# Antibody mutations at the surface of a Nitrososphaerota HTH bat-type domain

The antibody Fv covered a largely helical surface of the HTH bat-type domain-containing protein from Nitrososphaerota, where exposed leucine, phenylalanine and methionine side chains lay beside an acidic loop. All structures were computed, and every verdict on binding came from a prediction, not a measurement.

Target: MVTEKDESTLLLTFLHNMGYVDEERAVEVGELSAALDLDTERVEEILRRLESDGYVARTRQRGGMVSFYLTGKGVIRVCSIYT

Starting design: VH: EVQLVESGGGLVQPGGSLRLSCAASGFFSYFDQIHWVRQAPGKGLEWVAYIRPSSGRTSYADSVKGRFTISADTSKNTAYLQMNSLRAEDTAVYYCARLNIYLLVLKEPGPDYWGQGTLVTVSS VL: DIQMTQSPSSLSASVGDRVTITCRASQSFDFLLAWYQQKPGKAPKLLIYSASNLESGVPSRFSGSRSGTDFTLTISSLQPEDFATYYCQQGYFNTPWTFGQGTKVEIK

This is the structural model for those sequences.
């Protein structure tokens, strides 16, 4: 059975492999929900934990949707999974 | 390894109903999606619907919303497409296909799982 | 929804020819494109995933590339078994899946 860690790893890996790695290359929660086939509420829960751990960050654009990208710490975390 | 076999196709009158089955040879994975794609005679491929069996999440093409319902029975490793209010334009070969989101995100090559298709003919 | 415009709708070529098929996406960021081969009476067969990666068992004469919203399937030296209809597909991560209208490759 797949666990919550597997979903978090999948999300981090998605951000890395699709190039969402800075404020200019950030992705909305709705797009993550569609791509990972997870409810928006579940995606937000995962993102809150990853943000708390410093692996992802949100971008604050006025009038825009909240978006997320992989931090430098997050990139290192994903690369360590591949090794 | 998963193999898919469609069944349930046949001849049906307009306004009728038909249920297609997509039987998998193994268990559905947590990240598996089952898709239905159809191809009218002499035409291209048209996506119809998907289900994620682990969660029950679904989506439908606009052309079939309100008429078709996709479901899964994980205990039988089978997905179903219930087709109601059938029309002549629903005539097609219906394929089921499996997609594993985890493998796709990892960019790992994986087996291409499409069934052989089942023919649905809607005619008077 | 993202629309795929595939060209040409058909082509004729000789064995050994270089064949190029193009799909254009209606949006600038869809690089998660697949290419399929379909022979009469058979299910589609995946050739290329993620625009440029060959599926296992696919001959190396097939290649895929992307330039912006333009995606290209190339057969470097056409073989008799390559006579088929080819489709591009986007939406691999995101439904609905949308397919190009197909390119029928006929042997001259």
């Amino acid at each position: 059975m797949v666990t919550e860690k597997d979903e978090s790893t999948l999300l981090l890996t998605f951000l890395h492999n699709m190039g969402y790695v800075d404020e200019e290359r950030a992705v909305e929660v709705g797009e993550l929900s569609a791509a990972l086939d997870l409810d928006t509420e579940r995606v937000e829960e995962i993102l809150r934990r990853l943000e708390s751990d410093g692996y992802v960050a949100r971008t604050r654009q006025r009038g825009g949707m909240v978006s997320f990208y992989l931090t430098g710490k997050g990139v290192i975390r994903v690369c360590s999974i591949y090794t | 390894e998963v193999q898919l076999v469609e069944s349930g196709g046949g001849l049906v009158q307009p306004g009728g109903s038909l249920r297609l089955s997509c039987a998998a040879s193994g268990f559905f994975s947590y990240f598996d999606q089952i898709h239905w794609v159809r191809q009218a005679p002499g035409k291209g491929l048209e996506w119809v619907a998907y289900i994620r069996p682990s969660s029950g999440r679904t989506s439908y093409a606009d052309s079939v919303k309100g008429r078709f319902t996709i479901s899964a029975d994980t205990s039988k490793n089978t997905a179903y497409l219930q087709m109601n209010s059938l029309r002549a334009e629903d005539t097609a070969v219906y394929y089921c296909a499996r997609l594993n989101i985890y493998l796709l995100v990892l960019k790992e090559p994986g087996p291409d799982y499409w069934g052989q298709g089942t023919l649905v003919t809607v005619s008077s | 929804d993202i629309q795929m415009t595939q060209s040409p709708s058909s082509l004729s070529a000789s064995v050994g020819d270089r064949v190029t098929i193009t799909c254009r996406a209606s949006q600038s960021f869809d690089f998660l494109l697949a290419w399929y081969q379909q022979k009469p009476g058979k299910a589609p067969k995946l050739l290329i995933y993620s625009a440029s990666n060959l599926e296992s068992g696919v001959p190396s004469r097939f290649s895929g590339s992307r330039s912006g919203t333009d995606f290209t399937l190339t057969i470097s030296s056409l073989q008799p078994e390559d006579f088929a209809t080819y489709y591009c597909q986007q939406g691999y991560f995101n439904t609905p899946w949308t397919f190009g209208q197909g390119t029928k490759v006929e042997i001259k």

Numbering runs sequentially along each chain. At the start, the first two heavy-chain loops surrounded target D37, while CDR-H3 lay along the target helix carrying L10, T13, F14 and N17. The light chain met target F14, M18 and A35.

## Light-chain L32F

Light-chain L32, in CDR-L1, rested against target M18. With phenylalanine there, the variant scored below the starting design and was dropped. The ring still met M18 but found no new partner, so its bulk may have been harder to accommodate for no return.

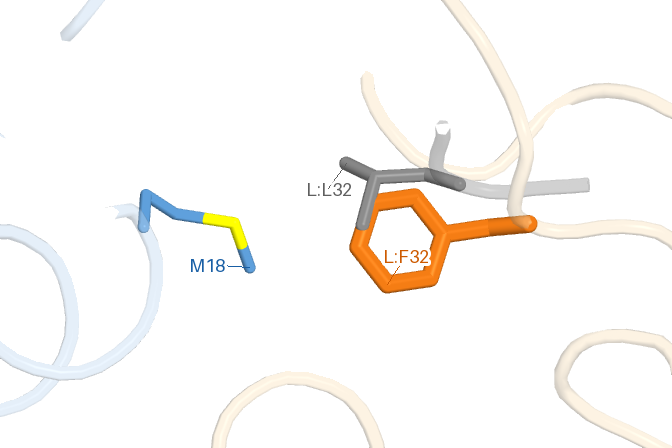
Light-chain L32F beside target M18, with the old side chain in gray, the new one in orange and the target in blue. These views use one predicted model apiece and draw its polar contacts as dashes; the discussion ignores those that don't recur across predictions.

## Heavy-chain I101F + light-chain F29K

Heavy-chain I101, in CDR-H3, touched target L36 and D37, whereas light-chain F29, in CDR-L1, had no consistent contact. The double variant was far less likely to bind, by the model, than the starting design. It could not be placed reliably on the target. A ring may have crowded the region around D37, or lysine may have unsettled CDR-L1, but neither mutation was tested alone.

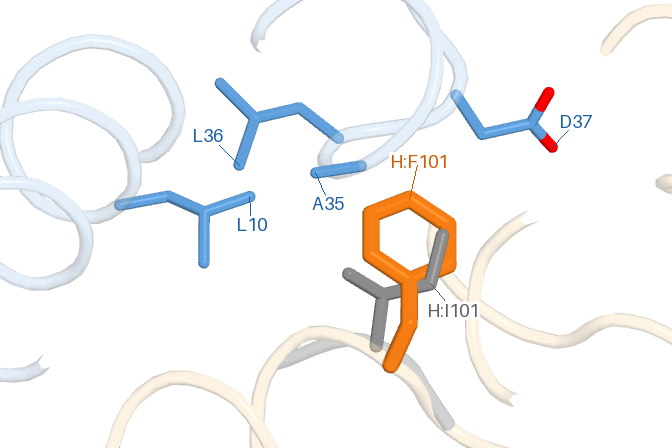
Heavy-chain I101F with target L10, A35, L36 and D37.

## Heavy-chain R57M

From CDR-H2, heavy-chain R57 formed salt bridges with target D37 and D39, hydrogen-bonded to the D37 backbone and leaned on L38. Methionine made a far poorer predicted binder than the starting design. No dependable bound arrangement emerged. Methionine is long but uncharged and has no side-chain hydrogen-bond donor, which suggests that pairing with the acidic loop mattered.

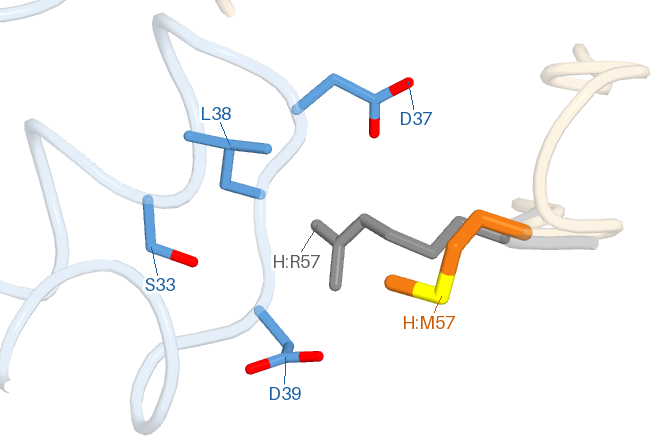
Heavy-chain R57M with target S33, D37, L38 and D39.

## Light-chain F93Y + N94P

In CDR-L3, light-chain F93 sat against target F14, M18 and A35, and its neighbour N94 grazed target A34. This variant was predicted to bind more tightly than the start and became the best design so far.

The tyrosine lay against target E31, while the proline made no lasting contact. The added hydroxyl may have favored a more polar setting, and proline may have stiffened the loop. Their contributions could not be separated, and both were carried forward.

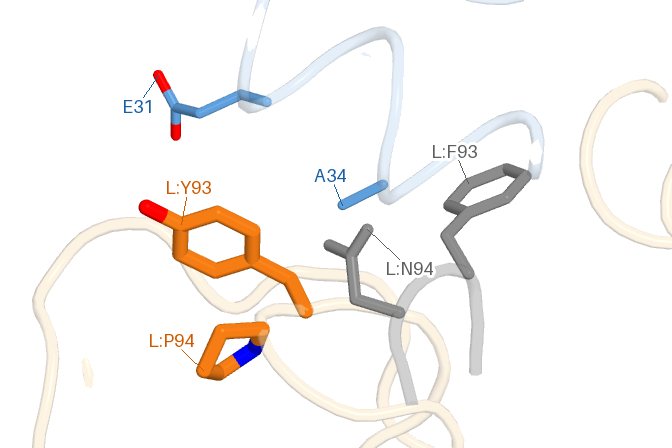
Light-chain F93Y + N94P near target E31 and A34, with the old binder laid onto the new pose.

## Heavy-chain Y102L

The ring of heavy-chain Y102, in CDR-H3, lay on target L10. Leucine in its place scored far below the best design so far. It still touched L10, and heavy-chain I101 now did too, so the contacts did not explain the drop. The ring's breadth or its hydroxyl may have supplied something leucine lacked.

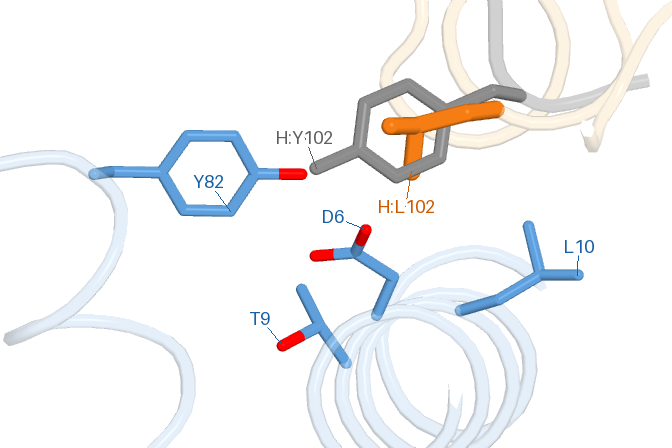
Heavy-chain Y102L with target D6, T9, L10 and Y82.

## Heavy-chain F31Y + Y102I

Heavy-chain F31, in CDR-H1, contacted target V2, D6 and L10, sharing L10 with heavy-chain Y102. Changing both gave a variant predicted to bind far more weakly than the best design so far. Both new side chains reached L10, but position 31 lost V2 and D6. A second aliphatic replacement at 102 faring badly was consistent with a need for tyrosine, although F31Y may have contributed.

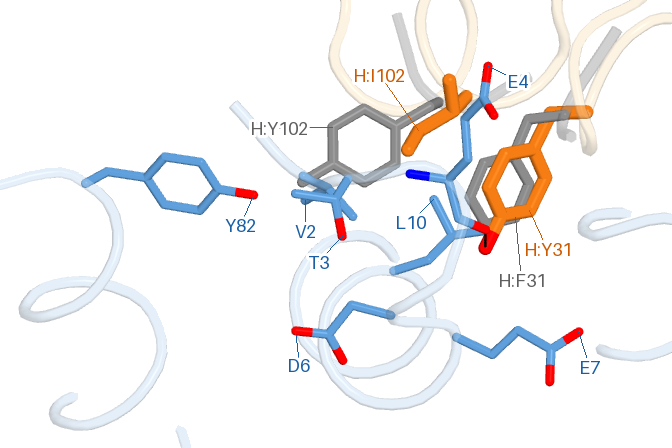
Heavy-chain F31Y + Y102I with target residues including V2, D6, E7 and L10.

## Heavy-chain Y50N + light-chain L32V

Heavy-chain Y50, in CDR-H2, pressed against target D37 and hydrogen-bonded to it. Light-chain L32 by now had no regular target partner. The pair of mutations scored far below the best design so far. Neither new residue held a contact. Asparagine was probably too short to reach D37, though a cost from the valine could not be excluded.

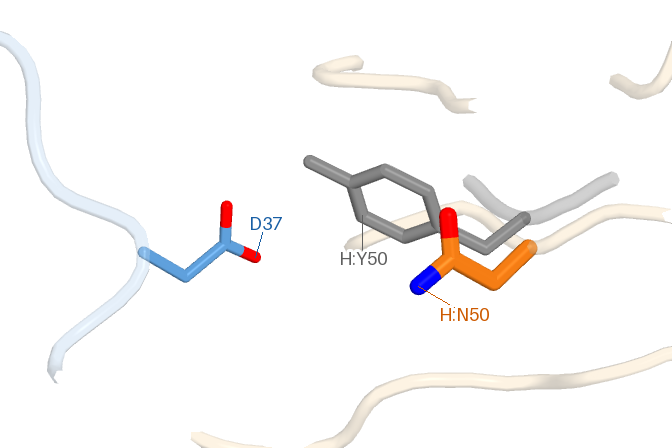
Heavy-chain Y50N with target D37.

## Heavy-chain Q33R

Heavy-chain Q33, in CDR-H1, supplied another hydrogen bond to target D37. By the model, the arginine variant was far less likely to bind than the best design so far. Its position on the target was uncertain. Although arginine complements aspartate, it may have been too long for this site, or repelled by heavy-chain R52 and R57, which already engaged D37.

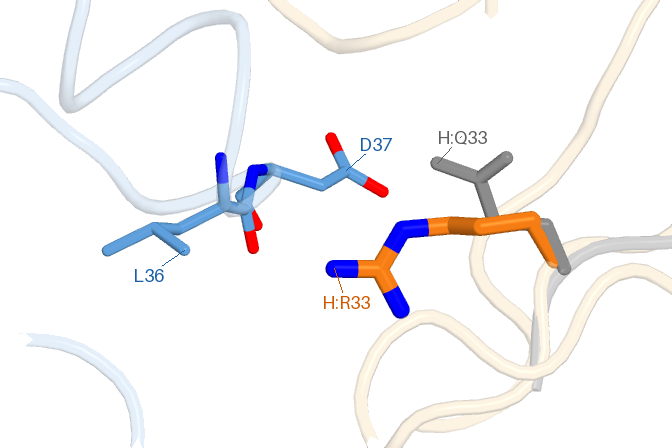
Heavy-chain Q33R near target L36 and D37, with the variant laid onto the earlier design's pose.

## Heavy-chain G110E

Heavy-chain G110 lay in CDR-H3 without a persistent target contact. Glutamate there made a poorer predicted binder than the best design so far. It did not engage the target either, so any explanation is indirect: the loop may have needed glycine's backbone freedom or tolerated the charge poorly.

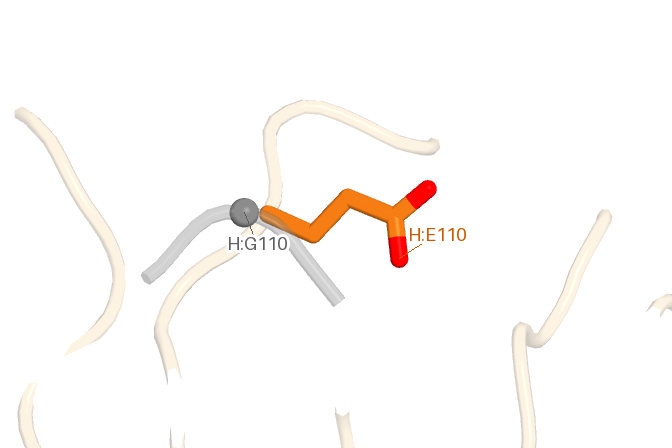
Heavy-chain G110E, with no target residue near enough to draw.

## Heavy-chain D112L

Heavy-chain D112, near the end of CDR-H3, also lacked a persistent target contact. The leucine variant scored above the best design so far and replaced it.

Leucine itself stayed off the target, but heavy-chain Y102 gained contact with target D6, and the backbone of heavy-chain L106 hydrogen-bonded to target Y82. Exchanging a charge for a hydrophobic group at the loop's base may have adjusted how its tip was presented.

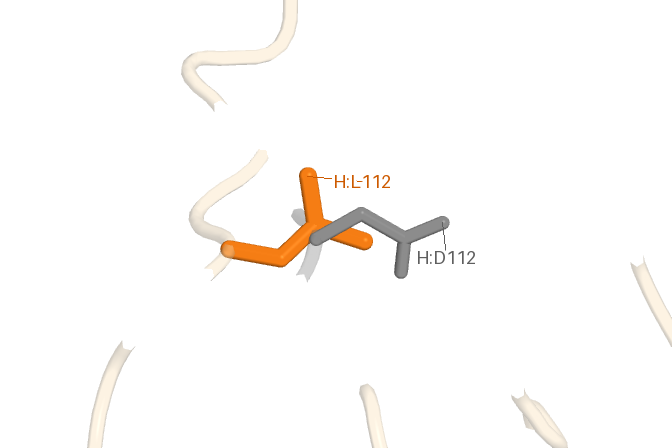
Heavy-chain D112L, with no target residue near enough to draw.

## Heavy-chain F31W

At this stage, heavy-chain F31 touched target V2, D6, E7 and L10. With tryptophan, the Fv was predicted to bind more tightly than the best design so far, and the mutation was kept.

The indole retained E7 and L10 and exchanged V2 and D6 for target L36 and L38. The larger ring probably helped by bridging leucines from separate parts of the target. Meanwhile, the contacts gained with D112L disappeared, as did one between heavy-chain L106 and target T13, so these appeared dispensable.

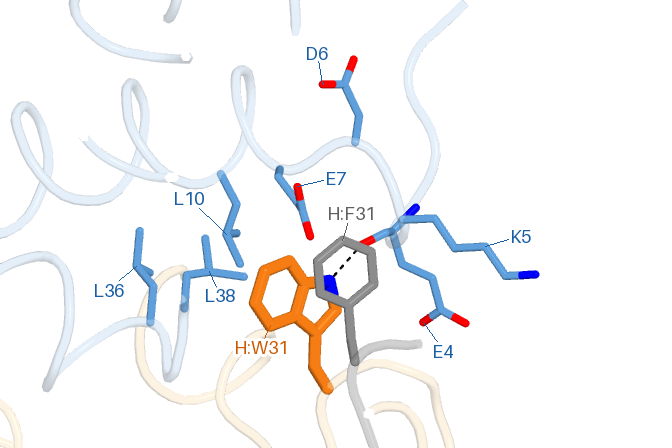
Heavy-chain F31W with target residues including E7, L10, L36 and L38.

## Heavy-chain Y30F + Y50Q

Heavy-chain Y30, in CDR-H1, lay against target K5 and E7 and hydrogen-bonded to E7, while heavy-chain Y50 bonded to target D37. Replacing both produced a far poorer predicted binder than the best design so far. Phenylalanine only brushed target E4 and E7, and glutamine had no stable contact. Losing tyrosine hydrogen bonds to acidic side chains was the likely cause, with each mutation's share unknown.

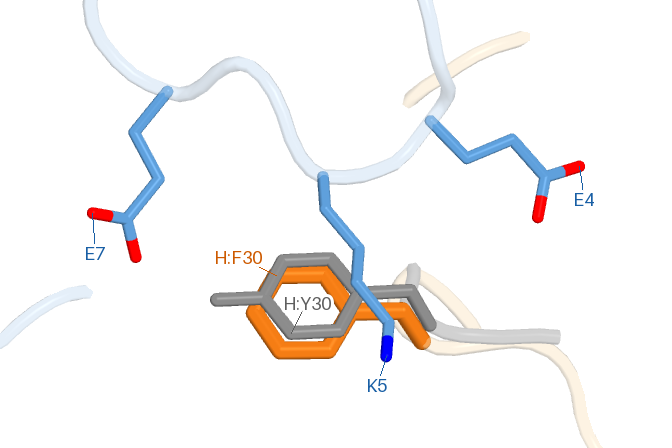
Heavy-chain Y30F with target E4, K5 and E7.

## Light-chain F29I

Light-chain F29 had by now settled against target F14. The isoleucine variant scored below the best design so far. That contact vanished, and light-chain F31 lost target F14 and A35, although light-chain Y93 picked up A35. The ring at 29 may have both met F14 and supported the shape of CDR-L1.

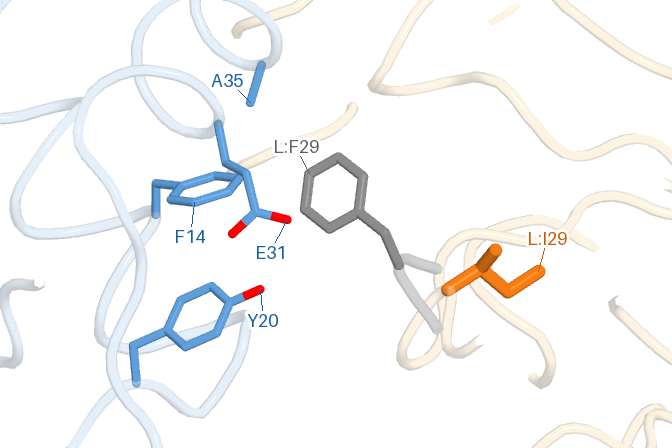
Light-chain F29I with target F14, Y20, E31 and A35.

## Light-chain D30E + F31D

In CDR-L1, light-chain D30 skimmed target M18, and light-chain F31 covered target F14, M18 and A35. The variant scored about level with the best design so far and was not adopted.

The new glutamate touched and hydrogen-bonded to target Y20 but approached the like charge of target E31. The aspartate only grazed M18. Elsewhere, light-chain L32 and Y93 gained target M18 and F14, respectively, and heavy-chain L106 regained target T13. These gains may have offset the missing ring.

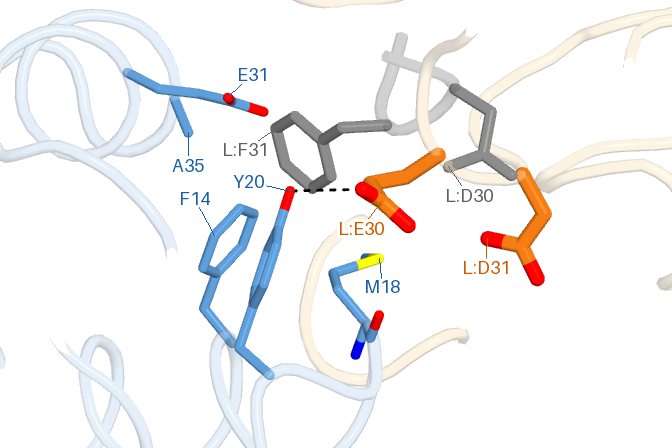
Light-chain D30E + F31D with target F14, M18, Y20, E31 and A35.

## Light-chain Y93D

Light-chain Y93 rested on target A34 in the best design so far. Aspartate left predicted binding essentially unchanged and was not retained. It made only glancing contact with A34, suggesting that the ring contributed little by this stage.

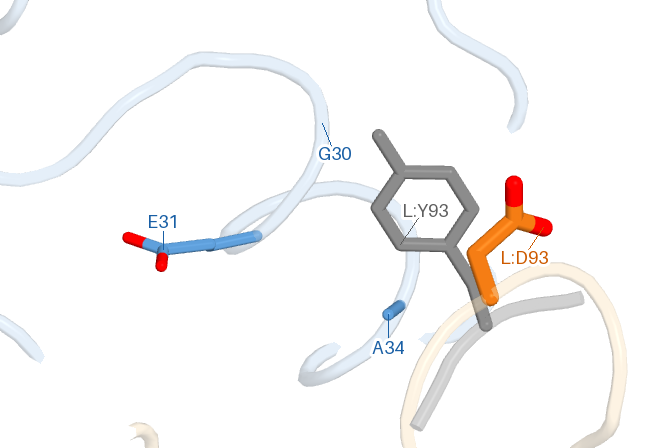
Light-chain Y93D with target G30, E31 and A34.

## Heavy-chain F31W + D112L with light-chain F93Y + N94P

The best design overall carried these four mutations. It scored far above the start, and its interface was modelled with confidence.

Final design: VH: EVQLVESGGGLVQPGGSLRLSCAASGFFSYWDQIHWVRQAPGKGLEWVAYIRPSSGRTSYADSVKGRFTISADTSKNTAYLQMNSLRAEDTAVYYCARLNIYLLVLKEPGPLYWGQGTLVTVSS VL: DIQMTQSPSSLSASVGDRVTITCRASQSFDFLLAWYQQKPGKAPKLLIYSASNLESGVPSRFSGSRSGTDFTLTISSLQPEDFATYYCQQGYYPTPWTFGQGTKVEIK

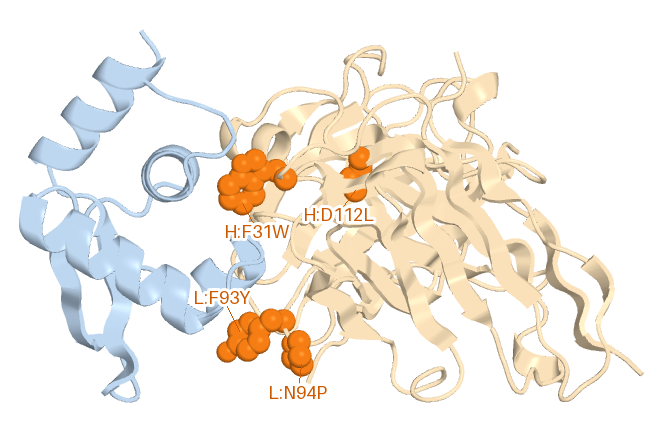
The final complex, with the target in pale blue, the binder in pale orange and side chains that differ from the start as orange spheres.

## What the predictions favored

At target D37 and D39, the predictions favored hydrogen-bond donors and well-placed positive charge, supplied by heavy-chain Q33, Y50, R52 and R57. They disfavored methionine at 57 and an extra arginine at 33. Shorter side chains at 50 also fared badly, though only paired mutations tested this.

Around target E7 and L10, they favored heavy-chain aromatics: tryptophan at 31 reaching target L36 and L38, tyrosine over an aliphatic residue at 102 and, less certainly, tyrosine at 30. Heavy-chain V105, L106 and K107 covered target L10, T13, F14, N17 and Y82 but were never varied.

On the light chain, phenylalanine was preferred at 29, beside target F14, while positions 30, 31 and 93 tolerated the acidic replacements tried. Away from direct contact, the predictions favored glycine over glutamate at heavy-chain 110 and leucine over aspartate at 112, arguing against acidic side chains at those two CDR-H3 positions.